Fitting a nanobody to a helical surface of VapC

The site on the bacterial ribonuclease VapC posed a problem of mixed chemistry. Its helices exposed greasy side chains right beside acidic ones, and a binder had to cover the first without stripping the second of polar partners. The structures and binding outcomes described here are predictions, with no experimental measurements behind them.

Target sequence: MSEVVLDASALLAVFNGEPGSDRVIEALPEAVISAVNLAEVATKLQERGMPDDRIRANIEALELTVIPLEMGLAIDTGLLRAATRSAGLSLGDRACLALAGSLGATAVTTDRAWQDLDIGIAIELAR

Starting nanobody: DVQLQASGGGSVQAGGSLRLSCVASQNISSFFFMGWYRQVPGSQRERVALILGGLILYAGSVEGRFTISRDNAKNSIYLQMNNLKPEDSAVYYCRALGKSSYWGQGTQVTVSS

The predicted pose of the binder on its target:
């Protein structure tokens, strides 16, 4: 299946050269990302010391397909808390999953906590 | 299938420069990803410089000294390596990602102190 949704950890792995980055790079031409997860990526790059203008330029250069968090997705994001509570997923993690569910796409993450979720959404661990 | 041919390696004194070239057998404008990797015997290949669409990333050890570039008209990518250090000595490989992962033949870079 060609369509994937990236969580923040997956995109950060590309920037940071972390394990799993090659898999994410292969998926980038077909990938989408929630605006919520993109915000998380920008925050993490700033926390690691990248200047703000460089963060903006680098993200723009990727030309990602970014999906806003509209009402339906926002509600779905909230409602995923019950099924994901034991894995400790953040709001951003649930936004990624809600988007993947809505598109029938696979969510790609580097976070092992997602592996054991049984929520009817396809999840791939990029490692 | 895409074939990549890397060239431009050689021996140089520390502080010197080399320019590596990688020529593809077909139009490279369709590749989202192209890049350079290097390998020292007994170690894993490591990232040196990547082009991902419009984004360029460098390994920290080469940032400011190496420049990756792309010439779609010549179906080529280049790695300009300035201020070379002995620790840059390695076999350098180019890579492209299309329907599968394509690797060039290595080109040896040797930097003497």
């Amino acid at each position: 299946m060609s369509e994937v949704v990236l969580d923040a950890s997956a995109l950060l792995a590309v920037f940071n050269g972390e394990p799993g980055s090659d898999r994410v790079i292969e998926a980038l031409p077909e990938a989408v990302i929630s605006a919520v997860n993109l915000a998380e990526v920008a925050t993490k790059l700033q926390e690691r010391g990248m200047p703000d203008d460089r963060i903006r330029a680098n993200i723009e250069a990727l030309e990602l397909t970014v999906i806003p968090l509209e009402m339906g997705l926002a509600i779905d994001t909230g409602l995923l808390r019950a099924a994901t509570r034991s894995a400790g997923l953040s709001l951003g993690d649930r936004a990624c999953l809600a988007l993947a569910g809505s598109l029938g796409a696979t969510a790609v993450t580097t976070d092992r906590a997602w592996q054991d979720l049984d929520i009817g959404i396809a999840i791939e661990l990029a490692r | 299938d895409v074939q990549l041919q890397a060239s431009g390696g050689g021996s140089v004194q520390a502080g010197g420069s080399l320019r590596l070239s990688c020529v593809a057998s077909q139009n490279i404008s369709s590749f989202f990803f192209m890049g350079w990797y290097r390998q020292v015997p007994g170690s894993q290949r490591e990232r040196v410089a990547l082009i991902l669409g419009g984004l360029i990333l460098y390994a920290g050890s080469v940032e400011g000294r190496f420049t990756i570039s792309r010439d779609n008209a010549k179906n080529s990518i280049y790695l300009q390596m300035n201020n070379l250090k002995p620790e840059d000595s390695a076999v350098y490989y180019c890579r492209a990602l299309g329907k599968s992962s394509y690797w060039g033949q290595g080109t040896q870079v040797t930097v003497s102190s």

Numbering runs sequentially along each chain, without an antibody scheme. In the starting model, the nanobody's CDR2 loop covered target Val14, Phe15 and Leu62, while all three CDRs met at target Ile25. Each candidate was made from the reference, the best design at that point, and compared with it. All mutations were in the binder.

1. Ser100Gly, in CDR3, was computed to be strongly favorable and became the reference. Neither residue made a lasting contact with VapC. Elsewhere, binder Arg47 gained a hydrogen bond to target Ser21, and binder Leu52 reached target Leu28 and Leu62, while binder Phe32 left Leu28. Glycine's flexibility may have let the nanobody settle better.

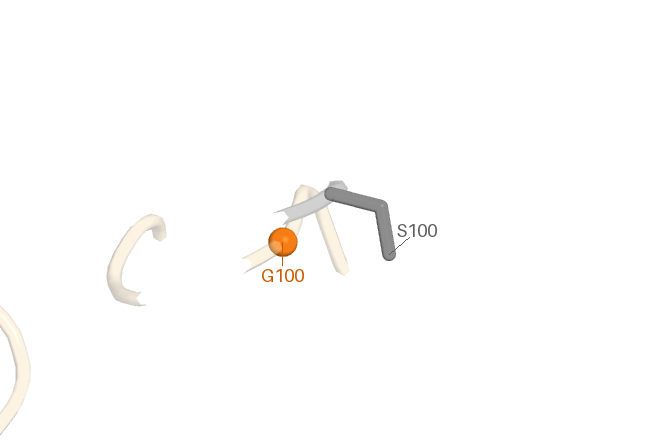
Ser100Gly, with no target residue near enough to draw; close-ups show old side chains in gray, new ones in orange and target residues in blue. These views use one predicted model apiece and draw its polar contacts as dashes; a bond that most other predictions lack is treated as absent in the text.

2. Leu57Tyr/Arg95Thr, spanning CDR2 and CDR3, was computed to be strongly unfavorable and was discarded. The leucine had rested against target Phe15, and the arginine had formed salt bridges with target Asp22 and Glu26. This candidate could not be placed reliably on VapC. Crowding, lost charge pairing or both could have been responsible.

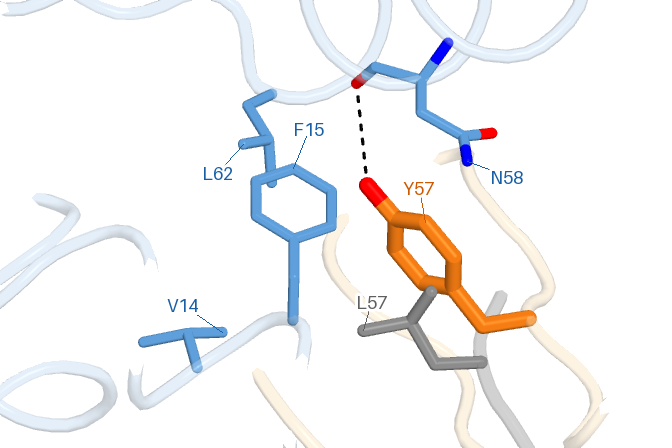
Leu57Tyr with target Val14, Phe15, Asn58 and Leu62.

3. In CDR1, Phe32His was computed to be neutral, so the reference stood. Phenylalanine had touched target Ile25 and Pro29. Histidine kept the proline contact and hydrogen-bonded to the Ile25 backbone, while binder Arg47 lost its bond to target Ser21. The gains and losses may have cancelled.

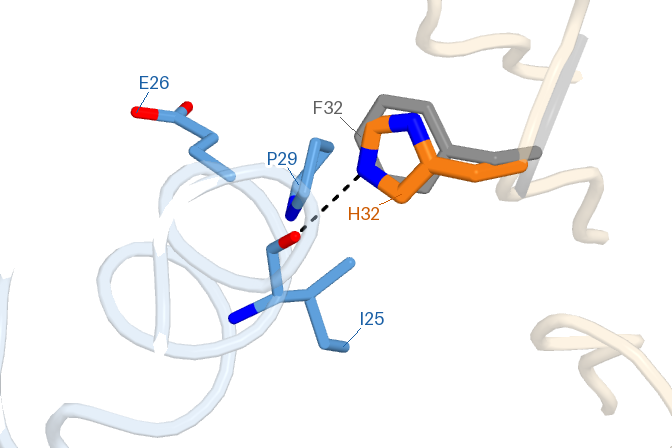
Phe32His with target Ile25, Glu26 and Pro29.

4. Phe33Met/Leu97Val, in CDR1 and CDR3, was computed to be unfavorable and was dropped. Methionine preserved phenylalanine's contact with target Ile25. The shorter valine still reached target Glu26 but lost Ile25. Thinner coverage of that isoleucine was a plausible cost, though the two mutations were not separated.

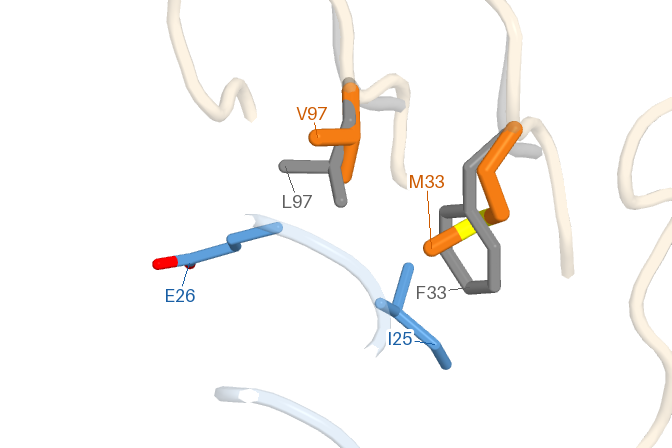
Phe33Met/Leu97Val with target Ile25 and Glu26.

5. The pair Phe32Tyr/Leu97Val was computed to be neutral and was not adopted. Valine again lost target Ile25, but tyrosine kept the ring contacts and added hydrogen bonds to the backbone of target Ile25 and Glu26. Binder Ser101 also bonded to Glu26, while binder Arg47 released target Ser21. The new bonds may have offset the losses.

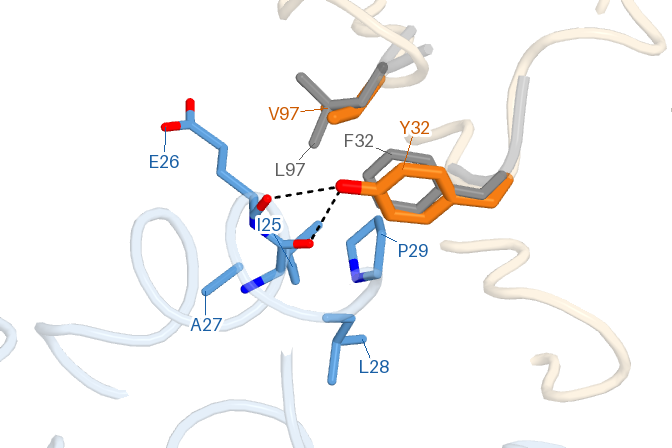
Phe32Tyr/Leu97Val with the target stretch from Ile25 to Pro29.

6. Gly53Lys, in CDR2, was computed to be favorable and was carried forward. Glycine had only grazed target Ala61. Lysine lay against target Leu62 and formed a salt bridge with target Glu63. A hydrocarbon stem with a positive tip probably suited these greasy and acidic neighbours.

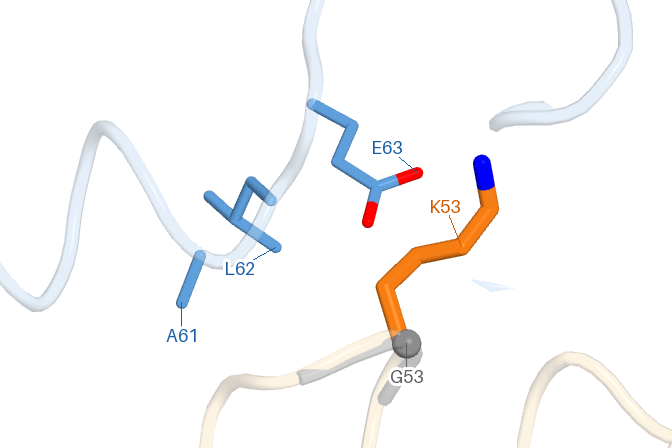
Gly53Lys with target Ala61, Leu62 and Glu63.

7. The CDR3 mutation Arg95Lys was computed to be neutral, and arginine stayed. Arginine had paired with both target Asp22 and Glu26, whereas lysine paired only with Glu26. One salt bridge apparently sufficed when the positive charge was preserved.

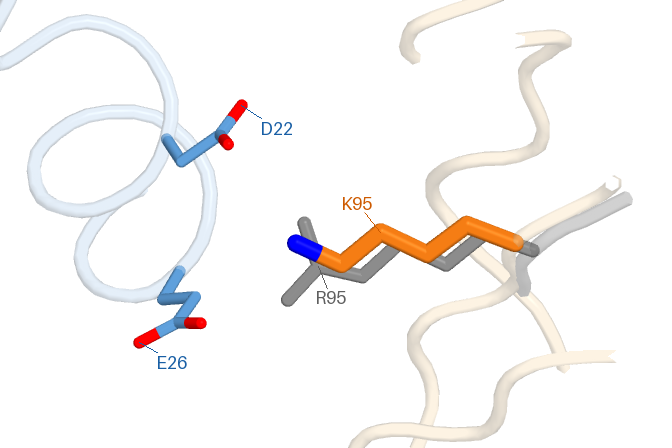
Arg95Lys with target Asp22 and Glu26.

8. Within CDR2, Gly54Val/Leu55Val was computed to be strongly unfavorable and was set aside. The glycine had made a backbone-to-backbone hydrogen bond with target Ala61, and the leucine had nestled among target Phe15, Asn58 and Leu62. No dependable arrangement emerged for the candidate. Valine branches close to the backbone, so two in succession may have distorted the loop.

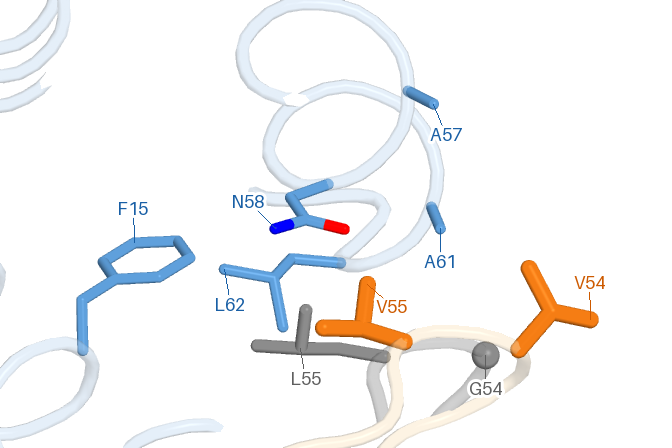
Gly54Val/Leu55Val with target Phe15, Asn58, Ala61 and Leu62.

9. Phe33Tyr was computed to be neutral, leaving the reference unchanged. Both rings sat against target Ile25 from CDR1, and the added hydroxyl found no target partner.

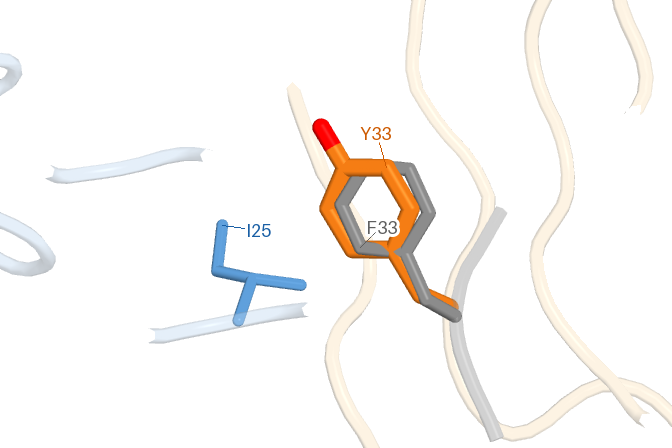
Phe33Tyr with target Ile25.

10. Leu52Trp, in CDR2, was computed to be strongly unfavorable, and leucine was retained. It had fitted among target Ile25, Leu28 and Leu62, whereas tryptophan merely brushed Ala61 and Leu62. Binder Phe32 lost target Pro29, and hydrogen bonds from binder Tyr37 to target Asp22 and binder Gly54 to target Ala61 disappeared. The indole was probably too bulky for the space.

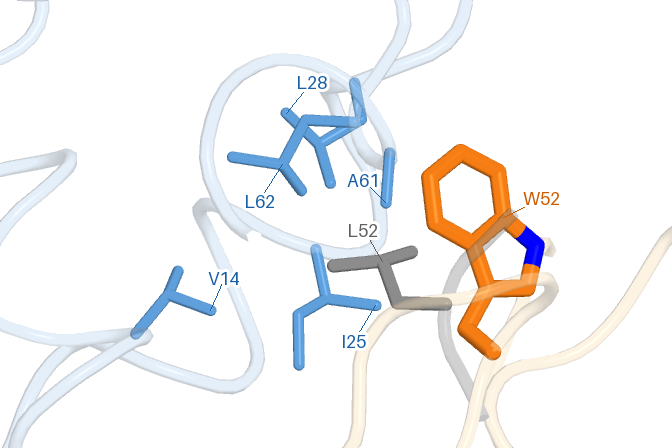
Leu52Trp with target Ile25, Leu28, Ala61 and Leu62.

11. The candidate carrying Phe32Trp/Leu57Val was computed to be unfavorable and went no further. Tryptophan extended the contact from target Pro29 to Ile25 and Glu26, and binder Arg47 gained a salt bridge with target Asp22. Valine, however, scarcely reached target Val14 and Phe15, which leucine had covered. That loss may have outweighed the gains, although neither mutation was tested alone.

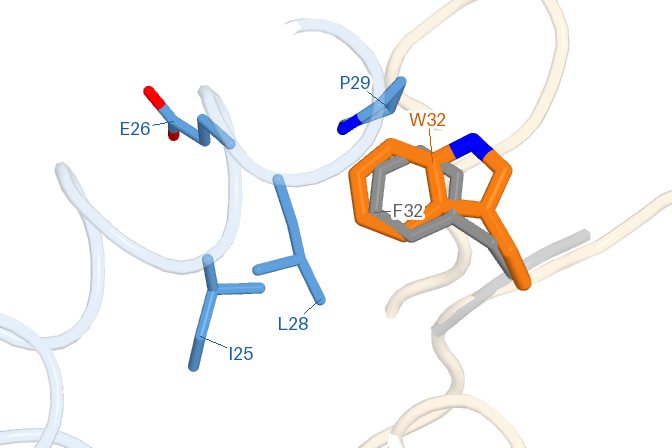
Phe32Trp with target Ile25, Glu26, Leu28 and Pro29.

12. Leu57Pro was computed to be strongly unfavorable and was rejected. Proline kept target Phe15 but lost Val14. The hydrogen bonds to the target backbone at Val14 and Ala61 vanished, as did binder Leu52's contact with target Ile25, although binder Arg47 gained a salt bridge to target Asp22. Proline's rigid ring and missing amide hydrogen may have disturbed CDR2 as a whole.

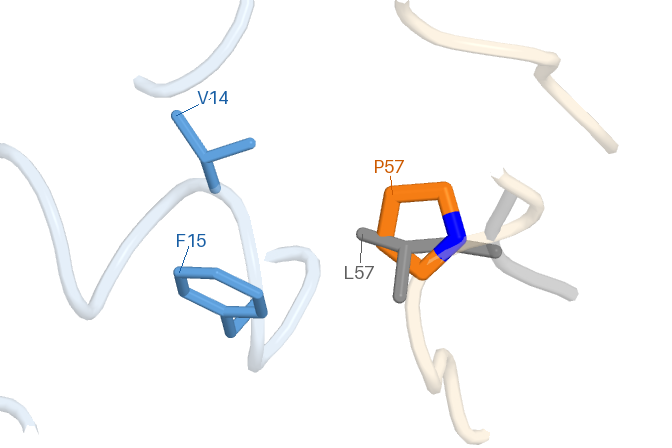
Leu57Pro with target Val14 and Phe15.

13. In CDR3, Leu97Asn was computed to be strongly unfavorable, so the reference held. Leucine had leaned on target Glu26, which asparagine hardly reached. Binder Arg95 gained packing against target Asp22, but binder Arg47 lost its bond to target Ser21. A small polar amide was probably a poor cover for the glutamate's hydrocarbon stem.

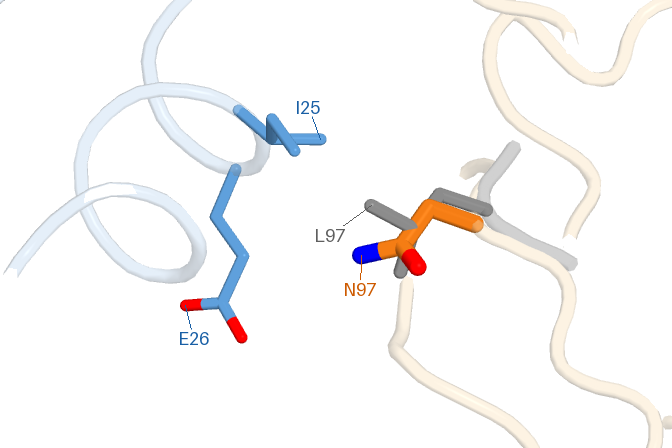
Leu97Asn with target Ile25 and Glu26.

14. Lys53Arg/Gly54Arg was computed to be favorable and became the reference. Binder Arg53 gave up lysine's salt bridge and its packing against target Leu62, instead lying against target Leu28 and Glu63 and hydrogen-bonding to the backbone of Leu62 and Glu63. Binder Arg54 kept the backbone bond to target Ala61, rested against that residue, bonded to the target Glu60 backbone and took over the salt bridge with Glu63. Arginine's several hydrogen-bond donors likely suited this helix end, but the credit belonged to the pair.

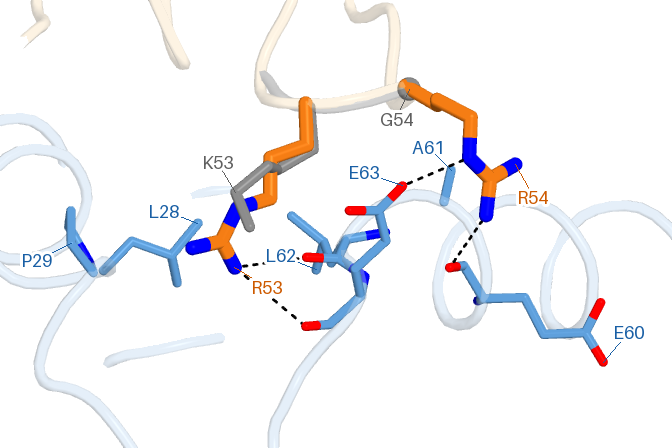
Lys53Arg/Gly54Arg with target Leu28, Pro29 and Glu60 through Glu63.

15. Phe32Tyr/Phe33Met was computed to be neutral and was not kept. Tyrosine retained target Pro29, added packing against target Ile25 and bonded to the backbone of Ile25 and Glu26. Methionine held Ile25 as phenylalanine had. The contacts did not explain why these additions brought no benefit.

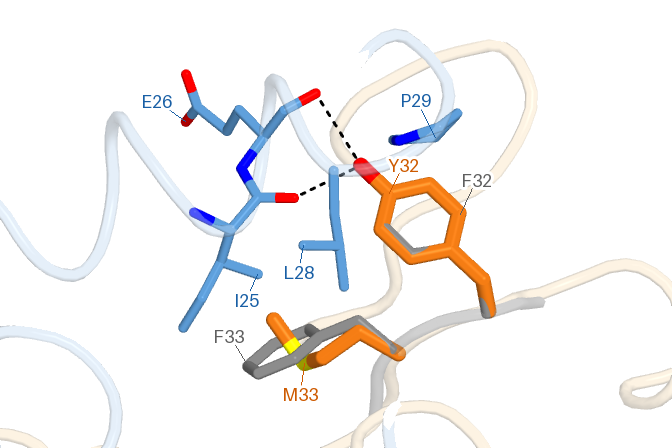
Phe32Tyr/Phe33Met with target Ile25, Glu26, Leu28 and Pro29.

16. Arg54Tyr/Leu55Trp was computed to be strongly unfavorable and was abandoned. The nanobody shifted on VapC. Tyrosine left target Glu60, Ala61 and Glu63 for the target's own Arg54, Ala57 and Asn58, while tryptophan kept target Phe15 but traded Asn58 and Leu62 for Met50. Binder Phe32 gained contacts, but binder Tyr37, Arg47 and Leu52 lost their holds on target Asp22, Val14 and Ile25, respectively. The two large rings apparently could not fit the earlier arrangement.

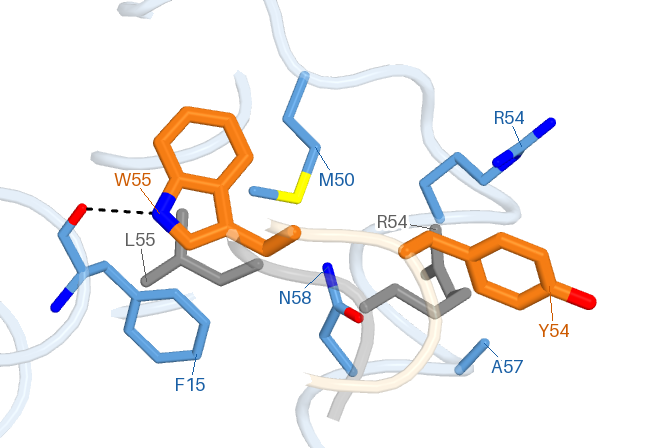
Arg54Tyr/Leu55Trp, with the old binder laid onto the new pose, beside target Phe15, Met50, Arg54, Ala57 and Asn58.

The best design was candidate 14, which differed from the start by Gly53Arg/Gly54Arg/Ser100Gly. Together these mutations were computed to be strongly favorable, and the interface was predicted with confidence.

Final nanobody: DVQLQASGGGSVQAGGSLRLSCVASQNISSFFFMGWYRQVPGSQRERVALILRRLILYAGSVEGRFTISRDNAKNSIYLQMNNLKPEDSAVYYCRALGKGSYWGQGTQVTVSS

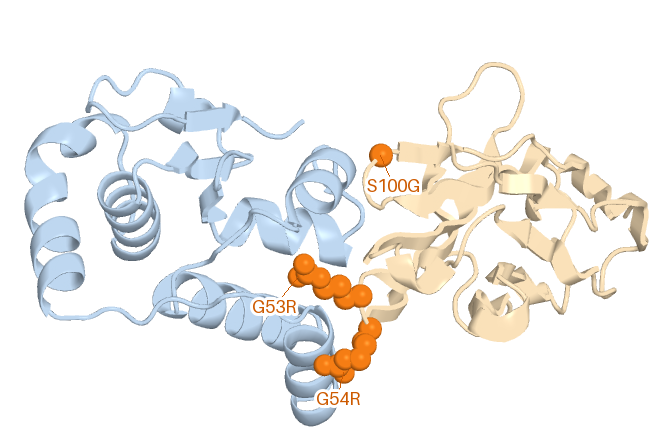
The final complex, with VapC in pale blue, the nanobody in pale orange and the side chains that differ from the start as orange spheres.

The predictions favored a core of medium-sized hydrophobic side chains on the binder: Leu52 among target Ile25, Leu28 and Leu62, Leu55 and Leu57 around target Phe15, and Leu97 over target Ile25 and Glu26. Around that core they favored positive charge, with binder arginines 53 and 54 near target Glu63, and arginine or lysine at binder position 95 facing target Glu26. Glycine was preferred to serine at binder position 100, despite making no steady contact. Framework Tyr37 and Arg47 supplied hydrogen bonds, and binder Glu63 paired with target Arg54, though none of these was varied.

Binder positions 32 and 33 tolerated several substitutions without rewarding extra hydrogen bonds. The changes to avoid, by these predictions, were replacing the core leucines with bulky rings, proline or a small polar side chain, and probably shortening those in CDR2 to valine.